Point variants of a nanobody designed against a PadR domain protein

The target was the transcription regulator PadR N-terminal domain-containing protein.

Target sequence: MQVKIDPESFLPLKPAAFHILLALVDGERHGYGIMQEVRQSTNNSVKLGPGTLYGTIKRLLADGLILESEERPDAELDDERRRYYYLTELGRRVITLEVQRLANLVNMASAKKLLDGSIAGGNF

Starting nanobody, numbered sequentially rather than by an antibody scheme: EVQLVESGGGLVQPGRSLTLSCAASGFAVSELRTGWYRQAPGKQRELVAAIFGRGIVYADSVKGRFTISRDNAKNSIYLQMNSLRPEDTALYYCAAIDLSEFIIYWGQGTQVTVSS

Modelled complex:
């Protein structure tokens, strides 16, 4: 018996899940790499601790939104293997839909003048 | 056509072991995410274990007691269940997930009953 998976059923994403998926959009990363990307891309306003990171990764793996890579990157590792993660096509669809959902919310806020001048404002 | 056929279920005493098998056809087990789900009476179906490539995921309730494995030559996946508890009583389903087409394929299920 086959059943279709509805990507919208994963929305809205929890904050940790959103940042992890977004960090993987442009390539696979290991856990430390994900934490670095989230800090850099948010100017340190979002910090994922190891417990939250790996707890969320476990859930994303169980849901099939990410997978572990079969390859073992070498160059930066001592004698230890690192587990790399990458988006599945389902995971990519889900993060795309979530970004679209958030964009629609921003457009609604702009129509209500919540963002008037503050984000689109040019600096003199 | 994708097909999944489970076997190996039965009635066992607490503390004993059981091995479930799932024979796949219509795809290679290495191509899709495959795994085991279970559904106890009155409960939602839950993931037990899944495997794709080198990645393996276990539910917390079975970690350390259950082991999933894959045999590409026999196109099969297995669930070794050790130290069985009454709480493991459920209908166990083999599943394959096509993450590119967003389709999950289910087997018919095999009953595992853990009772004195």
């Amino acid at each position: 018996m086959q059943v279709k998976i509805d990507p919208e059923s994963f929305l809205p994403l929890k904050p940790a899940a959103f940042h992890i998926l977004l960090a993987l959009v442009d390539g696979e990363r290991h856990g430390y790499g994900i934490m670095q990307e989230v800090r850099q891309s948010t100017n340190n306003s979002v910090k994922l601790g190891p417990g939250t990171l790996y707890g969320t990764i476990k859930r994303l793996l169980a849901d099939g939104l990410i997978l572990e890579s079969e390859e073992r990157p070498d160059a930066e590792l001592d004698d230890e293997r690192r587990r790399y993660y990458y988006l599945t096509e389902l995971g990519r669809r889900v993060i795309t839909l979530e970004v679209q959902r958030l964009a629609n919310l921003v457009n609604m806020a702009s129509a209500k003048k919540l963002l008037d001048g503050s984000i689109a404002g040019g600096n003199f | 056509e994708v097909q999944l056929v489970e076997s190996g279920g039965g009635l066992v005493q607490p503390g004993r072991s059981l091995t479930l098998s799932c024979a796949a056809s219509g795809f290679a087990v290495s191509e899709l995410r495959t795994g085991w789900y279970r559904q106890a009476p009155g409960k939602q179906r839950e993931l037990v274990a899944a495997i794709f490539g080198r990645g393996i995921v276990y539910a917390d309730s079975v970690k350390g007691r259950f082991t999933i494995s894959r045999d590409n030559a026999k196109n099969s996946i297995y669930l070794q269940m050790n130290s069985l508890r009454p709480e493991d009583t459920a209908l166990y389903y083999c599943a394959a997930i096509d993450l590119s087409e967003f389709i999950i394929y289910w087997g018919q299920g095999t009953q595992v009953t853990v009772s004195s």

All structures and outcomes were computed rather than measured, with each effect judged by comparing predicted interfaces.

The first variant carried Phe102→Tyr in the binder's CDR3. Phe102 lay against target Pro7, Glu89, Leu90 and Arg93, and its backbone was hydrogen-bonded to that of target Ile5. The variant ranked far lower than the starting design. It could not be placed reliably on the target, so the cause was uncertain, although the added hydroxyl may have been a poor match for the nonpolar proline and leucine.

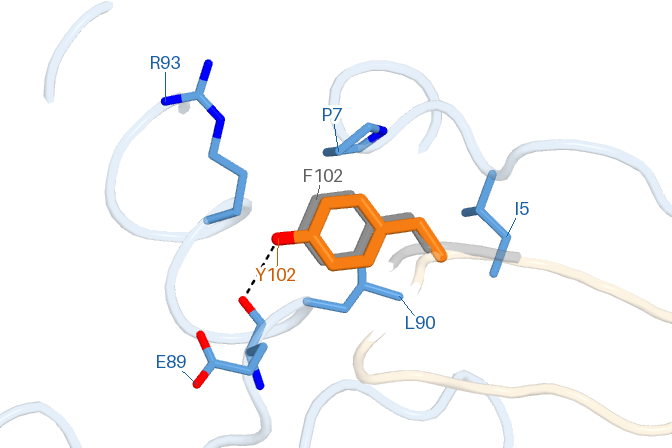
Phe102→Tyr, with the old side chain in gray, the new one in orange, and target Ile5, Pro7, Glu89, Leu90 and Arg93 in blue. Throughout, dashed lines are the polar contacts of just the one model drawn; the discussion ignores those that don't recur across predictions.

Arg33→Met replaced a CDR1 residue that donated hydrogen bonds to the backbone of target Leu61 and Ala62, both in a helix. The result was a large predicted loss, and no dependable binding mode emerged. Methionine is long and flexible, but its side chain has no hydrogen-bond donor, which probably contributed.

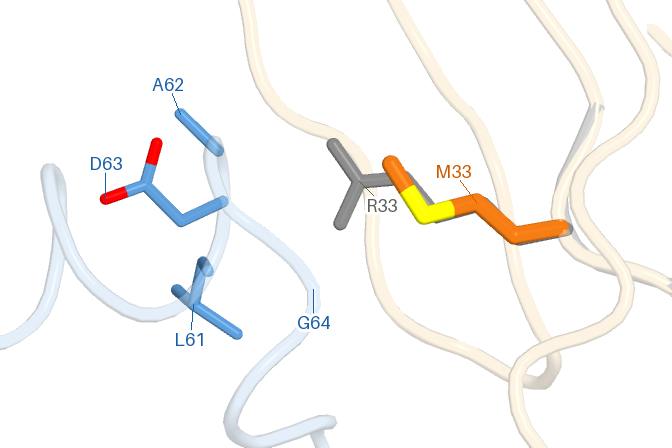
Arg33→Met, overlaid on the earlier design's pose, beside target Leu61, Ala62, Asp63 and Gly64.

Leu99→Tyr altered a CDR3 residue that touched target Gly64, Thr88 and Leu90 and shared a backbone hydrogen bond with Leu90. This mutation was expected to hurt. The modelled complex was too uncertain to assign contacts; a rigid aromatic ring may have been too bulky for the space that leucine occupied.

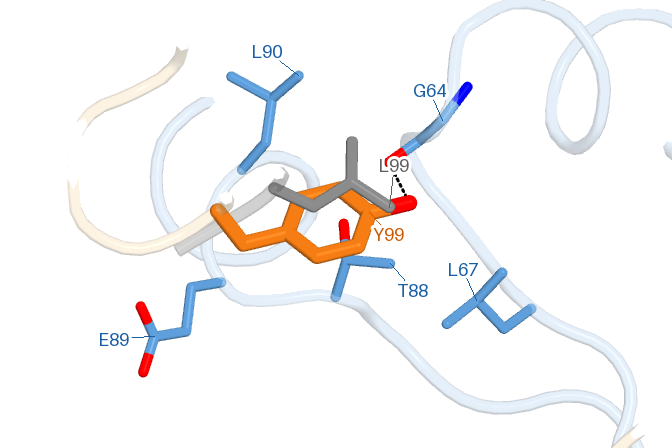
Leu99→Tyr among target Gly64, Leu67, Thr88, Glu89 and Leu90.

Phe102→Asn put a small amide in place of the ring that met target Pro7, Glu89, Leu90 and Arg93. The variant was expected to be a much weaker binder than the starting design. Its position on the target was unresolved, but asparagine plausibly offered too little nonpolar surface to cover this patch.

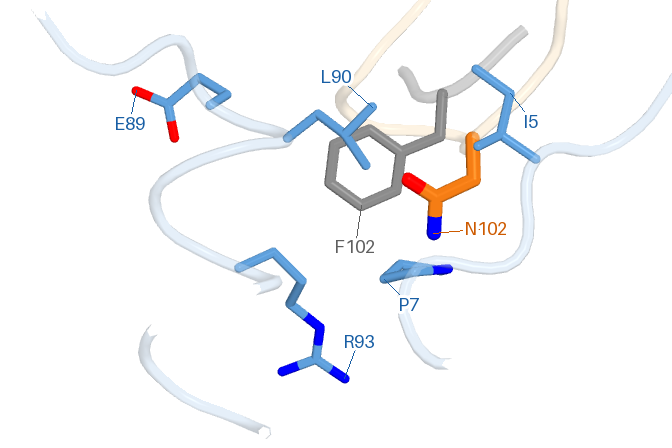
Phe102→Asn with target Ile5, Pro7, Glu89, Leu90 and Arg93.

In CDR2, Phe52→His changed a ring that rested on Leu67, in a strand of the target. The variant ranked higher and became the running best. His52 still rested on Leu67, while binder Ile104 lost its packing against target Val3. These contacts did not explain the gain, though a smaller, more polar ring may have suited the surroundings better.

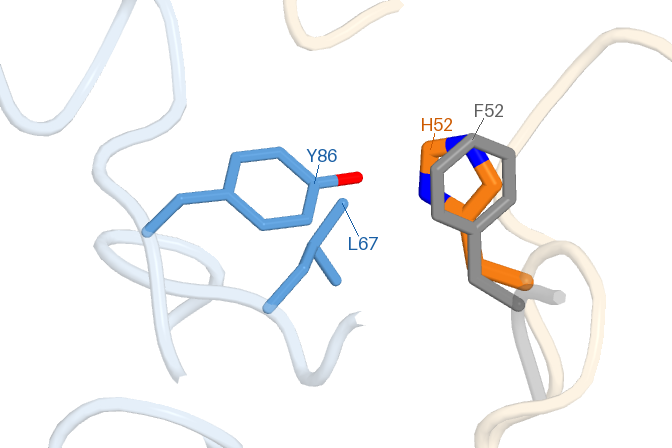
Phe52→His near target Leu67 and Tyr86.

With His52 in place, Arg33→Ala cut back the side chain that reached the backbone of target Leu61 and Ala62. It ranked far below the running best, and the prediction gave no trustworthy arrangement of the chains. A methyl group can neither span that distance nor donate a hydrogen bond, so an anchoring interaction was probably lost.

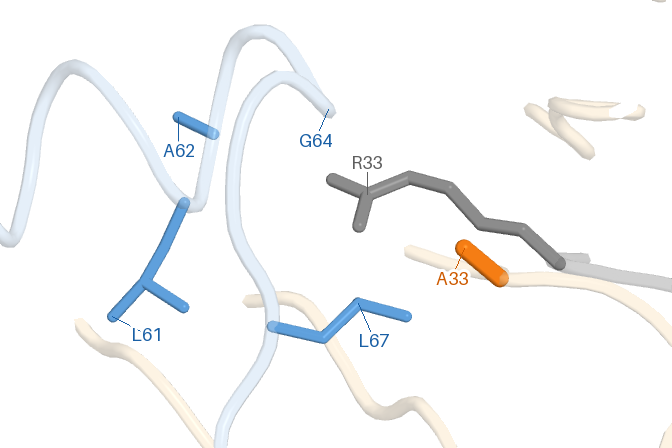
Arg33→Ala with target Leu61, Ala62, Gly64 and Leu67.

Phe102→Tyr was then made in the His52 design, where Phe102 still contacted target Ile5, Pro7, Glu89, Leu90 and Arg93. The outcome was a predicted loss. Tyr102 kept the backbone bond to Ile5 and lay against Ile5, Pro7, Leu90 and Arg93, but no longer against Glu89. The ring may have shifted to a less favorable position to accommodate its hydroxyl.

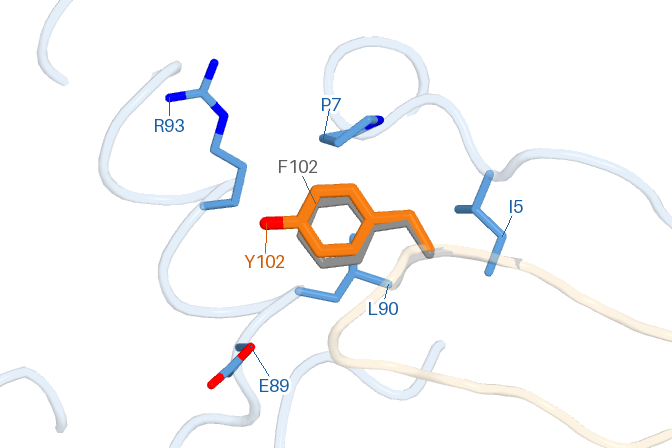
Phe102→Tyr amid target Ile5, Pro7, Glu89, Leu90 and Arg93.

Phe102→Glu introduced a negative charge where the ring had adjoined target Pro7, Glu89, Leu90 and Arg93. It was expected to hurt severely. Glu102 formed a salt bridge with Arg93 and retained the Ile5 backbone bond, but its packing was confined to Leu90, and binder Leu99 lost its backbone bond to that residue. The charge pair apparently could not compensate for the broad coverage of a phenyl ring.

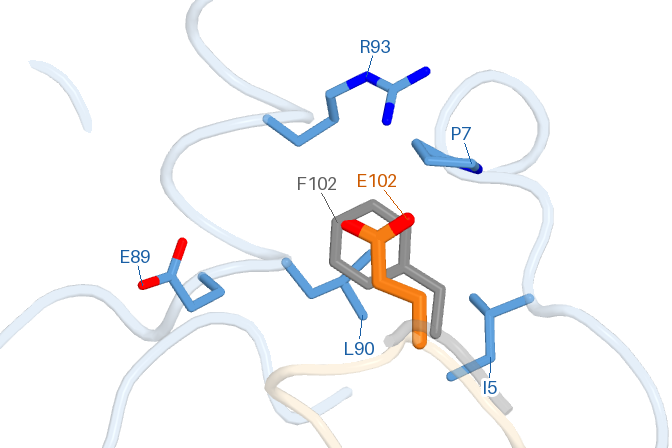
Phe102→Glu alongside target Ile5, Pro7, Glu89, Leu90 and Arg93.

Gly55→Ser added a side chain at a CDR2 position that had no consistent contact with the target. This variant was expected to be a stronger binder, and Ser55 was carried forward with His52. The serine lay against target Leu67 and Glu68, suggesting that a small side chain extended the interface along this strand without crowding it.

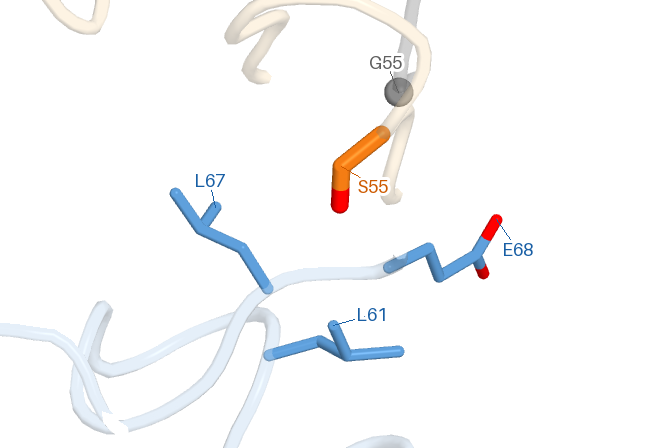
Gly55→Ser next to target Leu61, Leu67 and Glu68.

Arg33→Ile substituted a branched hydrocarbon for the residue bonded to the backbone of target Leu61 and Ala62. A large predicted loss followed, with no reliable docking geometry. Like methionine and alanine, isoleucine has no side-chain donor to offer the backbone carbonyls, which was a likely part of the cost.

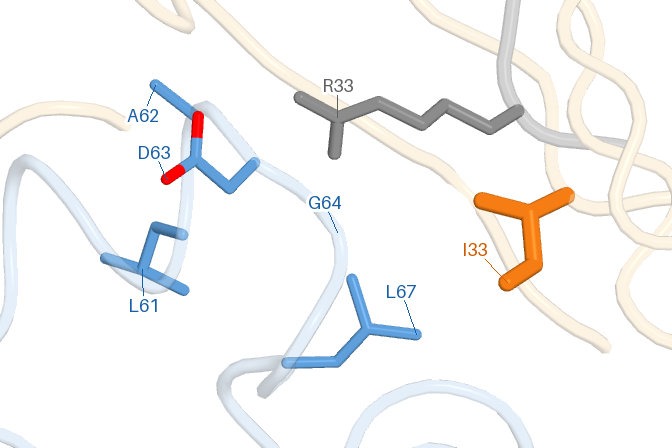
Arg33→Ile with target Leu61, Ala62, Asp63, Gly64 and Leu67.

Arg33→Tyr placed a phenol at the same link to target Leu61 and Ala62. The variant ranked about level with the running best, which kept Arg33. Tyr33 preserved the hydrogen bonds to the target backbone and also touched target Leu67, while binder Lys63 no longer sat near the like charge of target Lys58. A hydroxyl on a long, rigid side chain seemed able to stand in for arginine, implying that positive charge was dispensable here.

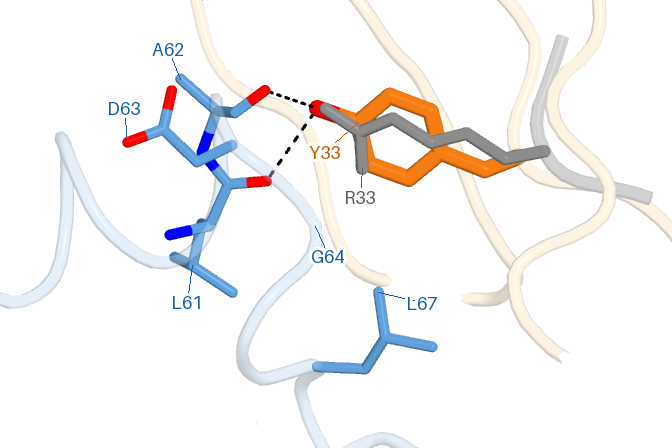
Arg33→Tyr beside target Leu61, Ala62, Asp63, Gly64 and Leu67.

Ile104→Leu moved the branch point of a CDR3 residue that leaned on target Ile5 and paired through its backbone with target Val3. The variant ranked far lower. Leu104 kept those interactions; elsewhere, binder Trp106 gained packing against target Met1 and binder Ser55 lost contact with target Glu68. The size of the loss was not evident from these changes, although isoleucine's preference for extended backbone conformations may have supported pairing with the target strand.

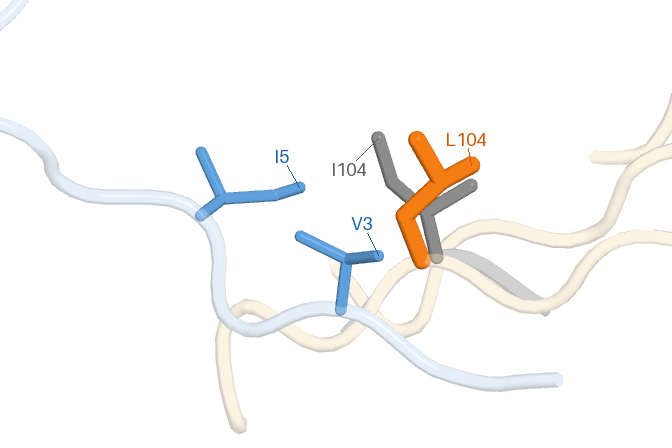
Ile104→Leu with target Val3 and Ile5.

Ser100→Asp changed a CDR3 residue that only grazed target Glu89. It gave a predicted gain and joined His52 and Ser55 in the running best. Asp100 remained in marginal contact with Glu89, which is also acidic, so direct interactions did not account for the result. An effect on loop conformation or longer-range electrostatics was possible.

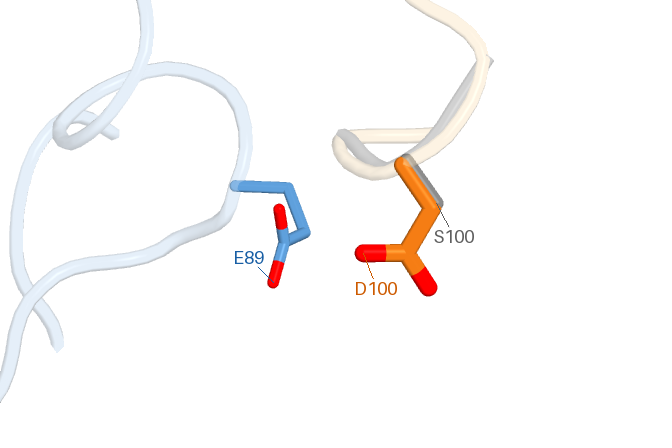
Ser100→Asp near target Glu89.

Arg33→Tyr was repeated in the Asp100 design, where arginine still bonded to the backbone of target Leu61 and Ala62. The ranking was essentially unchanged, and Arg33 was retained. Tyr33 again made those bonds and touched target Leu67. Binder Ser55 gained a hydrogen bond to target Glu68, binder Tyr58 a backbone hydrogen bond to target Lys58, and binder Leu99 a contact with Leu67. These additions brought no net advantage, perhaps because they only offset what arginine had supplied.

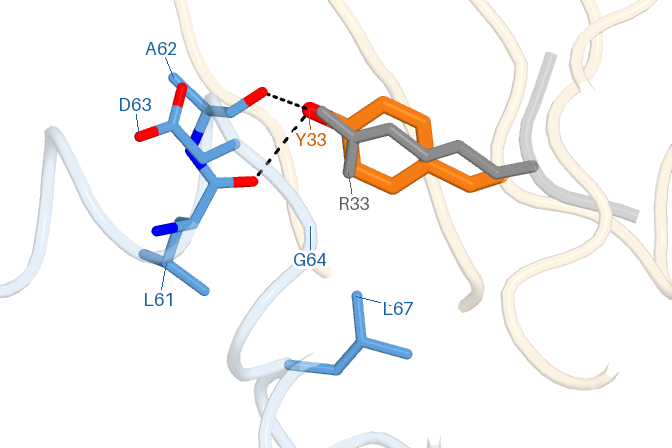
Arg33→Tyr shown with target Leu61, Ala62, Asp63, Gly64 and Leu67.

Arg33→Val exchanged the donor to target Leu61 and Ala62 for a short, branched side chain. The variant was expected to bind much more weakly. Val33 and binder Leu99 both contacted target Leu67, but the hydrogen bonds to the helix were gone, and binder Arg54 no longer met target Glu70. Nonpolar contact with Leu67 appeared to be a poor substitute for those bonds.

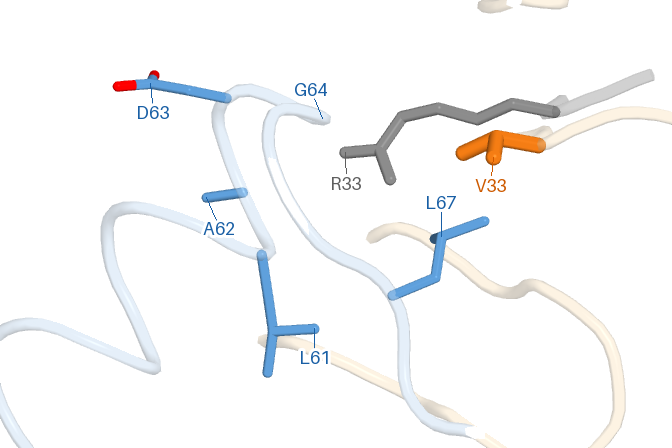
Arg33→Val near target Leu61, Ala62, Asp63, Gly64 and Leu67.

Ser55→Tyr enlarged a CDR2 residue that, in the running best, lay against target Glu68. This variant ranked lower. Tyr55 instead touched target Leu61 and hydrogen-bonded to the backbone of target Ala62, and binder Trp106 gained packing against target Met1. However, binder Leu47, Arg54 and Val57 lost their respective contacts with target Ala62, Glu70 and Leu61. The large ring probably made its own interactions at the expense of its neighbors.

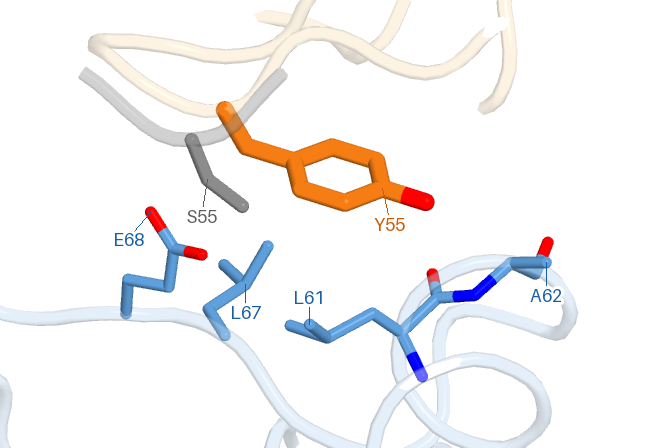
Ser55→Tyr with target Leu61, Ala62, Leu67 and Glu68.

Arg33→Lys conserved the positive charge of the residue bonded to target Leu61 and Ala62. The predicted loss was large. Lys33 still reached the same backbone groups, and binder Tyr58 gained a backbone hydrogen bond to target Lys58, leaving the loss unexplained by contacts. Arginine and tyrosine both present their donors on a flat group, which may have fitted this site better than lysine's flexible amine.

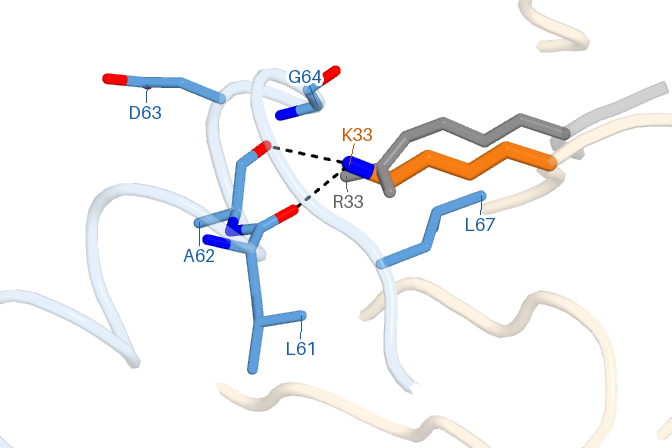
Arg33→Lys beside target Leu61, Ala62, Asp63, Gly64 and Leu67.

The best design overall carried Phe52→His/Gly55→Ser/Ser100→Asp. It ranked far higher than the starting nanobody, and its interface was predicted with moderate confidence.

Final sequence: EVQLVESGGGLVQPGRSLTLSCAASGFAVSELRTGWYRQAPGKQRELVAAIHGRSIVYADSVKGRFTISRDNAKNSIYLQMNSLRPEDTALYYCAAIDLDEFIIYWGQGTQVTVSS

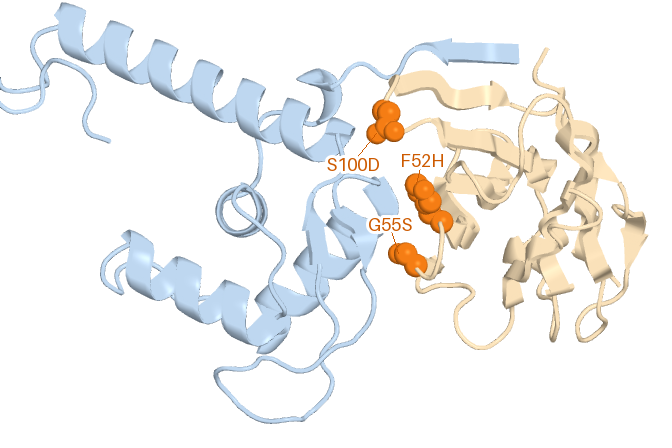
The final complex, with the target in pale blue, the binder in pale orange, and the side chains of His52, Ser55 and Asp100 as orange spheres.

Taken together, the predictions favored a binder whose CDR3 ran along the target's N-terminal segment, with the backbones of Phe102, Ile104 and Trp106 bonded to target Ile5, Val3 and Met1. Side-chain shape mattered throughout this loop. Phenylalanine was preferred at binder position 102, covering the patch around target Pro7 and Leu90, as were isoleucine at 104 against target Ile5 and leucine at 99 against target Gly64, Thr88 and Leu90. In CDR1, position 33 appeared to need a long side chain with a flat group able to donate hydrogen bonds to the backbone of target Leu61 and Ala62, and arginine and tyrosine served about equally.

Around these anchors, the predictions favored histidine at binder position 52 against target Leu67, a small serine at 55 beside target Glu68, and aspartate at 100, although the reasons for the histidine and aspartate remained unclear. They disfavored the nonpolar residues tried at 33 as well as lysine, added polarity or charge at 102, bulky tyrosine at 55 or 99, and leucine at 104. Neither a conservative substitution nor an added contact was by itself a reliable sign of a predicted gain.